Interviewer: What is the target, and where does the binder sit?

Designer: It is a MADS-box domain-containing protein from Solanoideae. The site is an exposed strand edge flanked by helices, and our 66-residue minibinder lays its first strand along that edge and its first helix beside it. The structures are modeled, so every effect on binding is a prediction, not a measurement.

Interviewer: The target sequence is: MTKSGVRSTRNLDPGMKKVILDKILEALFKRANELSIRCDIEIDLIFFAPGENNAFVWPSLAQANDRVKNYLASIKIAKLKKLSTHVDELEKIVDAQKKHVYEIKQMVEQKEMEKLFNDLVETRKEVNELDITKTKSLLKLFAMKRTQLDERKKQPSENVENEIDPNDNKDEEENAGQS

The starting binder, our first baseline, is: MKLDVEVLIFIKDKSDRNRPLDFFYVRLETPDPSDLVSLLFEAVKEFKNGRGDVPPPSEIAELLEQ

Structure prediction before any mutation:
């Protein structure tokens, strides 16, 4: 360090910029070489200064490029791993929502069949007013015995006798689009 | 006249290939040679203390404020 207060390294005139920059780089690169040897490490330096079109690189441009490429690749891999974990979390949420929607759909179908059943009991609808799909669904409900004993007192055996009967279009048309 | 320099420092341990590469970014206004040499030494010291490839944002932010 010069002891000349006339010329400070903090306030450079343009003519001195290159000289000071060369001294900085020489000291830095010398120390990096010493540390690399003494500590058994590889050091790569990339140095940018204003007004310079090219970076100053140590120990070599080829090695520094390899380090930069490897570093960027490791960052990209880490970002991809984080993104993959986030996708897995979102898939779990979507699967849970799909299950919930399925359960709601089953409850809605059950309530629609319960309404049709109540309408039949109150003579609001005759059996012949049901379409074939609703008739099959209603029969399925009765067959499943929905945990209520009241189904038996509401569906005497005659309910399924010949008026709904399977002998016509067999259930082979069993809602082919449904599966 | 201000001499704003930026330095990227990459450090890799030759003897421990499982040790990840470490990266330091430094920006200084009108440094003298001792400022940069001291920062290089601190980067090597941090690397030898075993935390060099910790997630970069906080470590980089600390280096930027030196």
């Amino acid at each position: 360090m010069t002891k000349s207060g006339v010329r400070s390294t903090r306030n450079l005139d343009p003519g001195m910029k290159k000289v000071i920059l060369d001294k900085i780089l020489e000291a830095l690169f010398k120390r990096a070489n010493e540390l690399s040897i003494r500590c058994d490490i590889e050091i790569d330096l990339i140095f940018f200064a204003p007004g310079e079109n090219n970076a100053f690189v140590w120990p070599s441009l080829a090695q520094a490029n390899d380090r930069v490429k490897n570093y960027l690749a490791s960052i990209k891999i880490a970002k991809l791993k984080k993104l993959s974990t986030h996708v897995d979390e979102l898939e779990k949420i979507v699967d849970a929502q799909k299950k919930h929607v399925y359960e709601i759909k089953q409850m809605v179908e059950q309530k629609e069949m319960e309404k049709l059943f109540n309408d039949l009991v109150e003579t609001r609808k005759e059996v012949n007013e049901l379409d074939i799909t609703k008739t099959k669904s209603l029969l399925k409900l009765f067959a499943m015995k929905r945990t209520q004993l009241d189904e038996r007192k509401k569906q005497p055996s005659e309910n399924v006798e010949n008026e709904i009967d399977p002998n016509d279009n067999k259930d082979e048309e069993e809602n082919a689009g449904q599966s | 006249m201000k001499l704003d320099v930026e330095v990227l420092i990459f450090i890799k341990d030759k003897s421990d290939r499982n040790r990840p590469l470490d990266f330091f970014y430094v920006r200084l206004e009108t440094p003298d040679p001792s400022d940069l040499v001291s920062l290089l030494f601190e980067a090597v010291k941090e690397f030898k203390n075993g935390r060099g490839d910790v997630p970069p944002p906080s470590e980089i932010a600390e280096l930027l404020e030196q």

What comes of giving the binder glutamate in place of Leu21 and phenylalanine in place of Val44?

Designer: The pair is predicted to impair binding. Loop position 21 trades contact with target Tyr71 for a salt bridge to Arg67. On the helix, Phe44 adds target Cys39 to Leu35 and Ile41, but the pose shifts and binder Lys48 loses its hydrogen bond to that cysteine's backbone. Either change could be responsible.

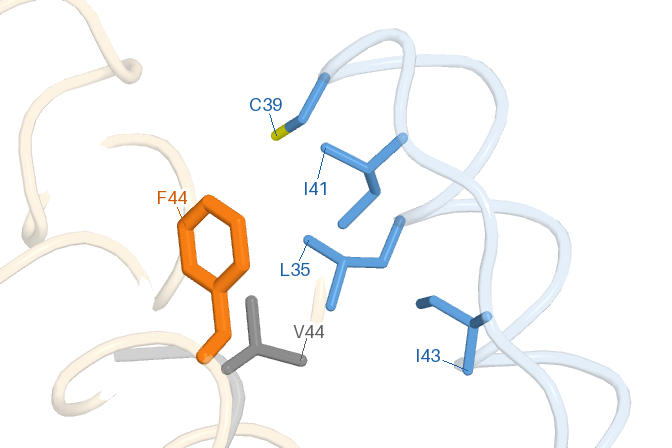
Phenylalanine (orange, new) in place of Val44 (gray, old), with target Leu35, Cys39, Ile41 and Ile43 in blue. Here and below, any dashes link polar atoms that lie close in one sampled model; some don't hold up in repeat predictions, and the text doesn't count them.

Interviewer: And phenylalanine in place of Lys12?

Designer: That mutant is less likely to bind, by the model. The strand keeps its backbone hydrogen bond to target Glu42, and the ring rests against Glu42 and Arg67. Such charged surroundings may suit lysine better.

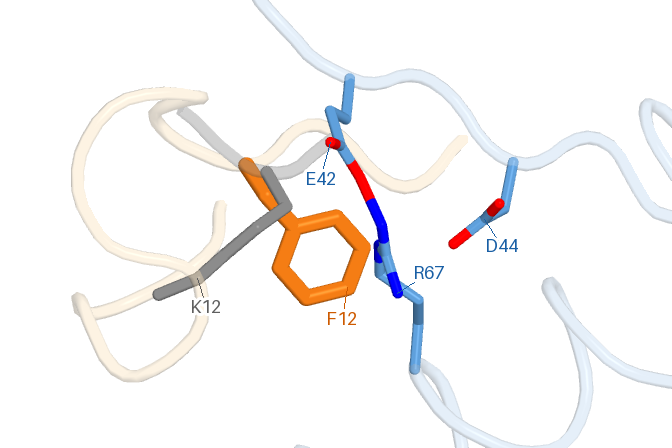
Phenylalanine in place of Lys12, near target Glu42, Asp44 and Arg67.

Interviewer: What about leucine in place of Phe23?

Designer: It is predicted to be harmless. Either side chain reaches target Tyr71 from the second strand, so a ring seems optional. Ties are not carried forward, so the baseline stands.

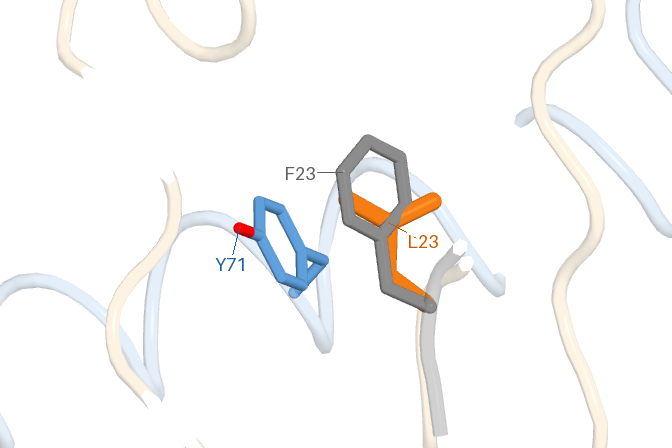
Leucine in place of Phe23, beside target Tyr71.

Interviewer: Methionine in place of Leu8?

Designer: The score is about level. Methionine keeps the backbone bond to target Ile46 and the contact with Phe48, though it stops packing against Ile46. Another hydrophobic side chain appears acceptable on this strand.

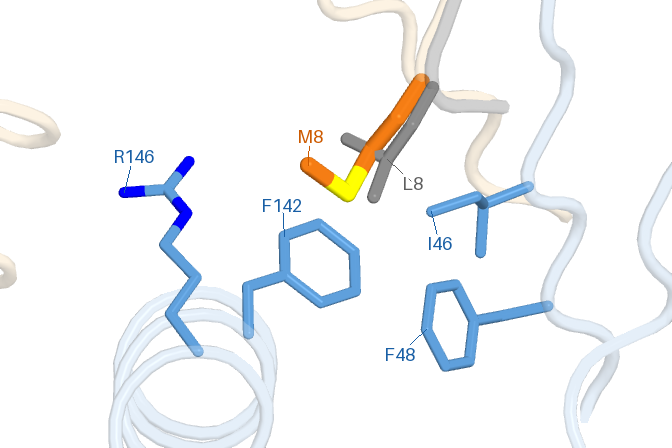
Methionine in place of Leu8, with target Ile46, Phe48, Phe142 and Arg146.

Interviewer: Suppose we take alanine in place of Leu3 and glutamate in place of Leu8.

Designer: Together they are predicted to be harmful. Ala3 still touches target Pro50, while Glu8 retains the same contacts as methionine. A charge beside hydrophobic target Ile46 and Phe48 may be costly, but so may the smaller side chain at position 3.

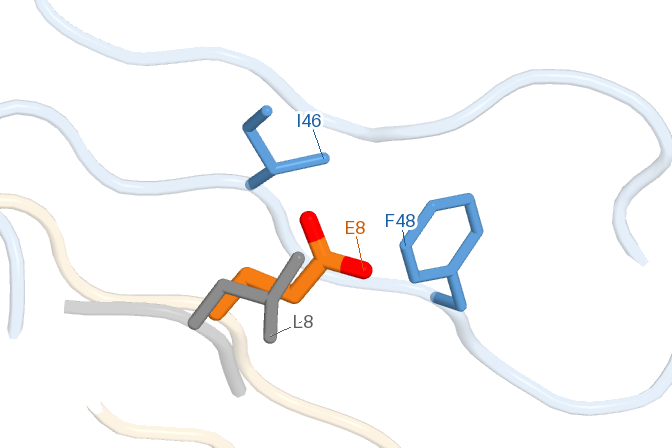
Glutamate in place of Leu8, beside target Ile46 and Phe48.

Interviewer: How about tyrosine in place of Val5, with glutamine in place of Asp35?

Designer: Predicted binding hardly changes. From the first strand, tyrosine still meets target Phe47 and Ala49 and adds Pro50, suggesting room for bulk. Helix position 35 has no lasting target contact either way.

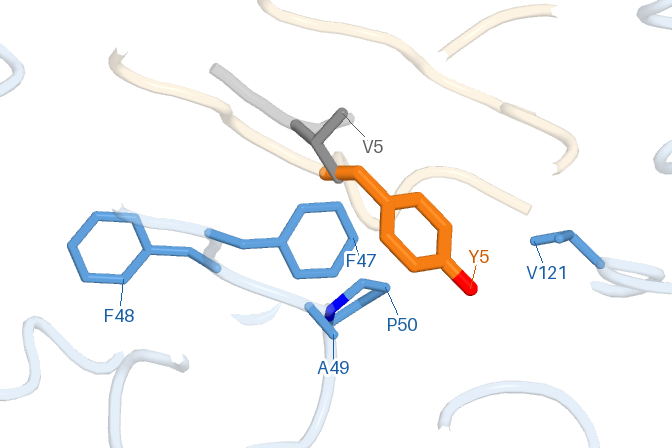
Tyrosine in place of Val5, near target Phe47, Phe48, Ala49 and Pro50.

Interviewer: Aspartate in place of Glu6?

Designer: This mutant is inferior by the score. Both the backbone bond and the packing with target Phe48 survive, while the pose shifts and contacts elsewhere rearrange. The local contacts don't explain the result; aspartate's poor fit to strand geometry might.

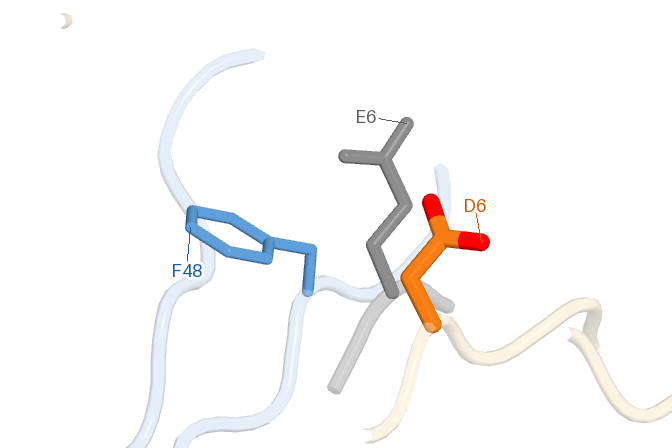
Aspartate in place of Glu6, beside target Phe48.

Interviewer: What of proline in place of Ser15 and glutamine in place of Asp32?

Designer: These loop changes are predicted to be harmless. Proline settles against target Asp40, which serine only grazes, and position 32 loses its faint contact with target Ile24. Both positions look peripheral.

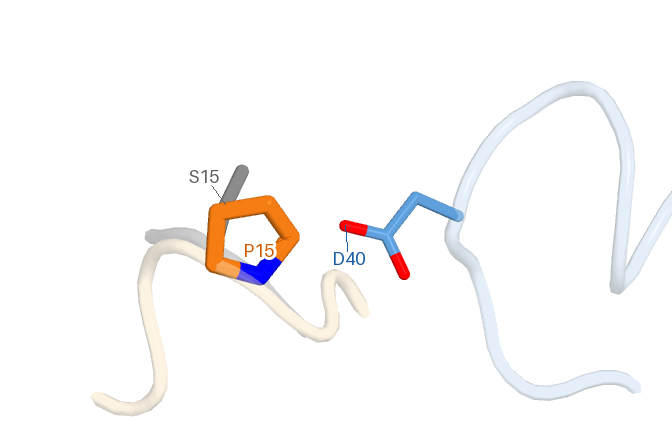
Proline in place of Ser15, beside target Asp40.

Interviewer: And asparagine in place of Lys14?

Designer: By the model, binding becomes less likely. This loop residue still lies against target Asp40, Ile41 and Glu42, and even adds a hydrogen bond to Asp40. Losing a positive charge beside two acidic residues probably outweighs that bond.

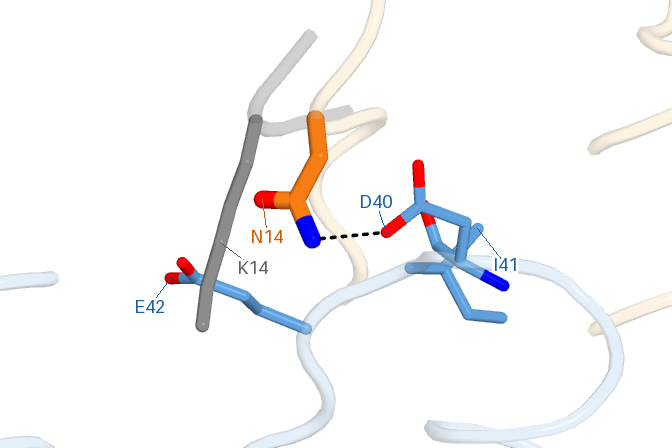
Asparagine in place of Lys14, with target Asp40, Ile41 and Glu42.

Interviewer: Isoleucine in place of Leu21?

Designer: It is predicted to improve binding and joins the baseline. Where leucine meets only target Tyr71, isoleucine also reaches Arg67 and Asn70. The pose shifts, bringing binder Lys12 against that arginine and taking binder Leu36 off target Ile24. Leucine reaches the arginine in several earlier mutants without benefit, so the broader fit against this target helix is the likelier reason.

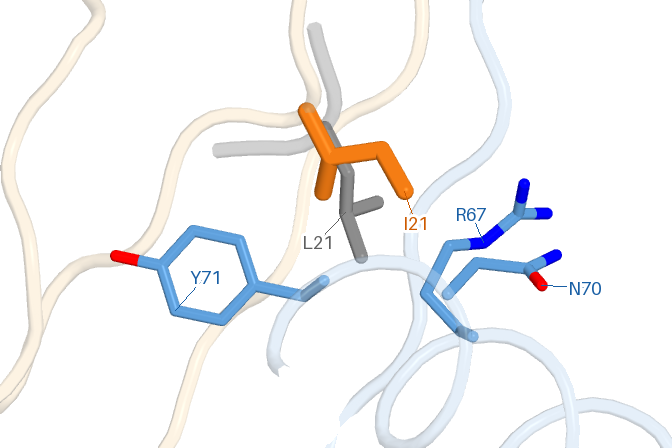
Isoleucine in place of Leu21, with target Arg67, Asn70 and Tyr71.

Interviewer: On that baseline, what does threonine in place of Ser15 do?

Designer: It makes little difference to the score. Like serine, threonine only brushes target Asp40, so its extra methyl group seems to find little to do.

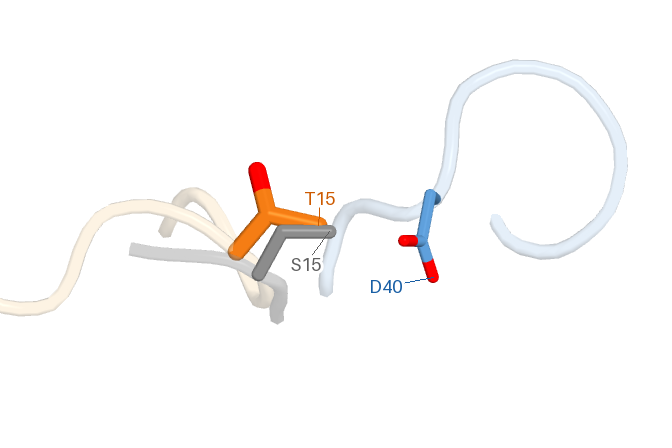
Threonine in place of Ser15, near target Asp40.

Interviewer: Arginine in place of Lys14?

Designer: The mutant is about as likely to bind, by the model. Arginine keeps lysine's contacts and forms salt bridges with target Asp40 and Glu42. Perhaps lysine already supplies most of the useful attraction.

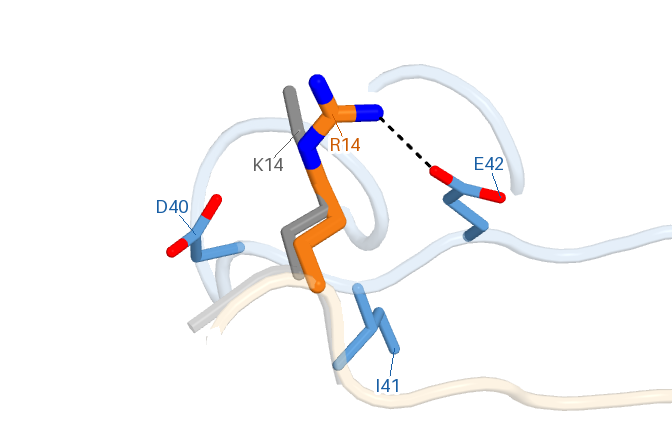
Arginine in place of Lys14, with target Asp40, Ile41 and Glu42.

Interviewer: What if arginine in place of Lys14 comes with glutamine in place of Glu6?

Designer: The combination is predicted to be harmless. Gln6 holds target Phe48 as glutamate does, so its charge seems dispensable. Arginine makes both salt bridges and adds hydrogen bonds to target Ser36 and the Ile41 backbone, without evident benefit. Neither change is kept.

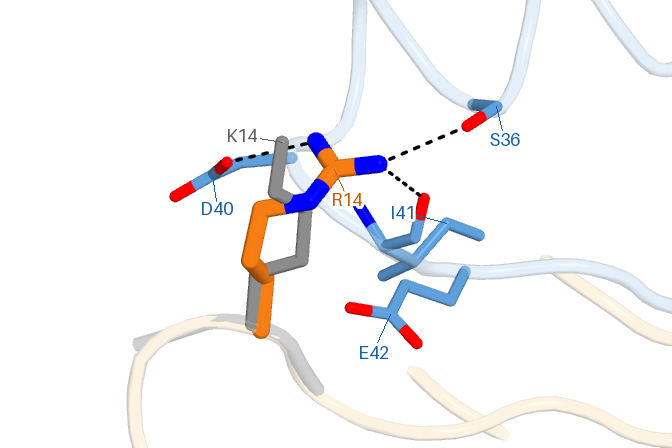
Arginine in place of Lys14, with target Ser36, Asp40, Ile41 and Glu42.

Interviewer: Glutamine in place of the binder's own Glu42?

Designer: Predicted binding stays about the same. Neither side chain at this helix position contacts the target consistently, which may be why.

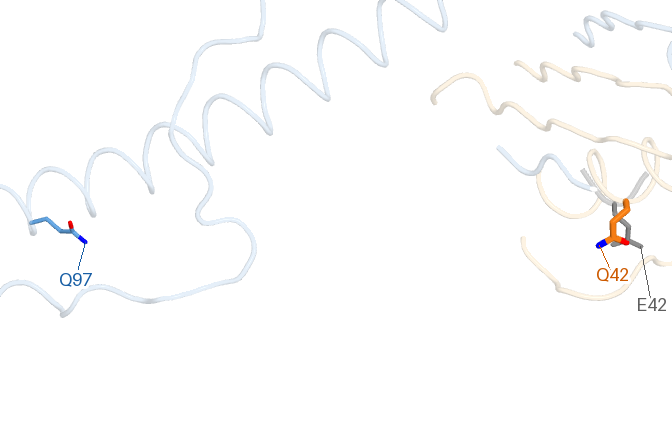
Glutamine in place of binder Glu42, with target Gln97.

Interviewer: How about arginine in place of Lys14 with aspartate in place of Pro31?

Designer: This mutant is superior by the score, and both changes enter the baseline. Arg14 again makes its salt bridges and extra hydrogen bonds. In the loop before the first helix, proline skims target Ile24, whereas aspartate rests on Ile20. The pose shifts, and binder Leu3 gains target Leu21. Since arginine alone ties, Asp31 probably matters, but whether it needs the arginine is untested.

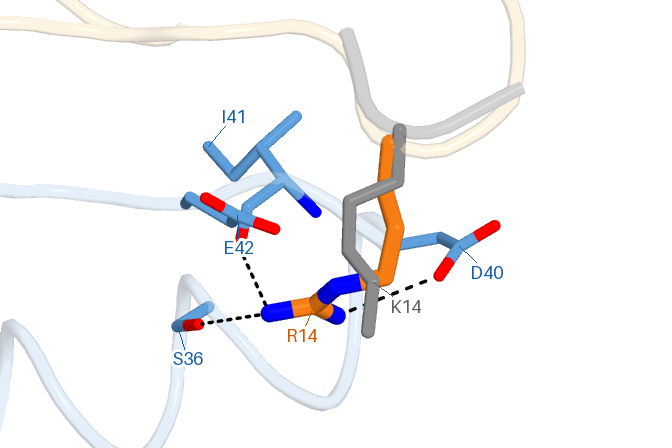
Arginine in place of Lys14, near target Ser36, Asp40, Ile41 and Glu42.

Interviewer: And glutamine in place of Glu6 with aspartate in place of Phe41?

Designer: They are predicted to be harmless. Gln6 keeps its contacts with target Phe48. Helix position 41 exchanges packing against target Leu35 for a salt bridge to Arg31, while binder Arg14 loses its bond to target Ser36. Gains and losses may cancel.

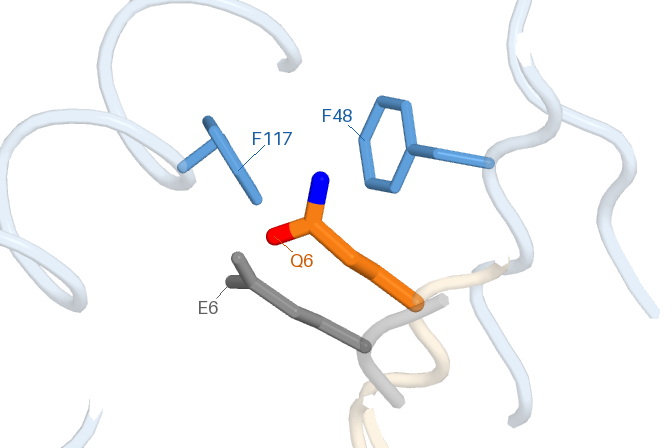
Glutamine in place of Glu6, with target Phe48 and Phe117.

Interviewer: Glutamate in place of Asp31, plus alanine in place of Glu62?

Designer: By the score, it is a tie. The longer acid still touches target Ile20, suggesting that exact length matters little. Position 62, on the second helix, has no stable target contact before or after.

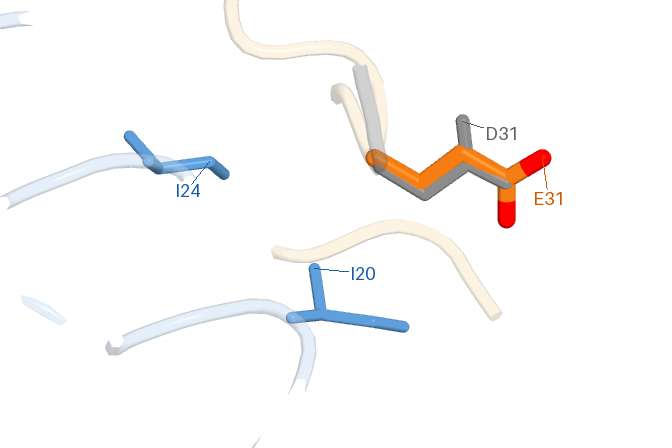
Glutamate in place of Asp31, near target Ile20 and Ile24.

Interviewer: What about aspartate in place of Phe41 with glycine in place of Ser58?

Designer: Binding is about equally likely, by the model. Asp41 again trades target Leu35 for Arg31, and the bond to target Ser36 again disappears. Position 58, also on the second helix, makes no steady contact in either form. The baseline stands.

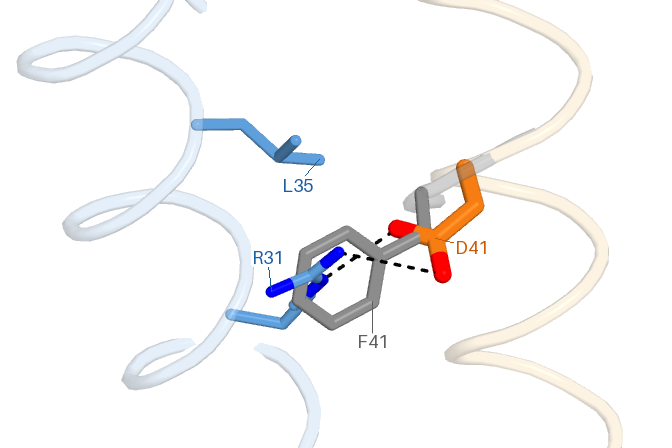
Aspartate in place of Phe41, with target Arg31 and Leu35.

Interviewer: Which design comes out best overall?

Designer: The one carrying arginine in place of Lys14, isoleucine in place of Leu21 and aspartate in place of Pro31. It is far superior to the start by the score, and its interface is confidently predicted.

Its sequence is: MKLDVEVLIFIKDRSDRNRPIDFFYVRLETDDPSDLVSLLFEAVKEFKNGRGDVPPPSEIAELLEQ

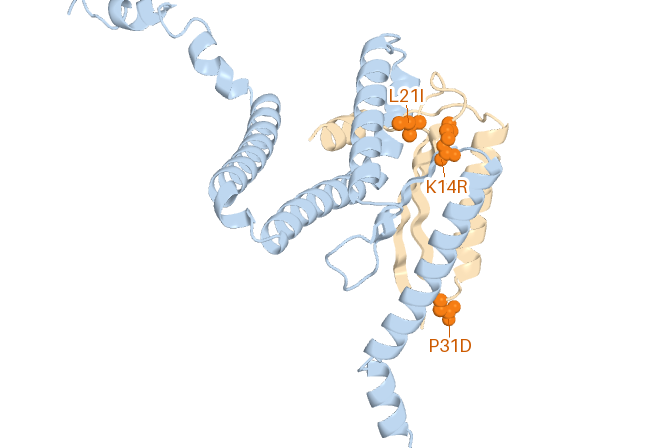
The final complex, with the target pale blue, the binder pale orange and side chains that differ from the start as orange spheres.

Interviewer: So what does this target want from a binder?

Designer: The predictions favor a paired strand with hydrophobic packing on both sides. Binder positions 6, 8, 10, 12 and 14 make backbone hydrogen bonds to target Phe48, Ile46, Asp44, Glu42 and Asp40, respectively. On one side, binder Val37, Leu40 and Val44 cover the target helix from Ala27 to Leu35. On the other, binder Phe10, Ile21 and Phe23 gather around target Tyr71, with isoleucine preferred at 21 and leucine acceptable at 23.

They also favor a positive side chain at binder position 14, facing target Asp40 and Glu42, with the best result when arginine there accompanies aspartate or glutamate at 31. Binder position 8 accepts leucine or methionine, and position 6 glutamate or glutamine.

In the binder, they argue against aspartate at 6, phenylalanine at 12 and asparagine at 14. Glu21 with Phe44, and Ala3 with Glu8, are disfavored as pairs. Extra contacts alone are a poor guide, since several mutants gain them with no improvement in predicted binding.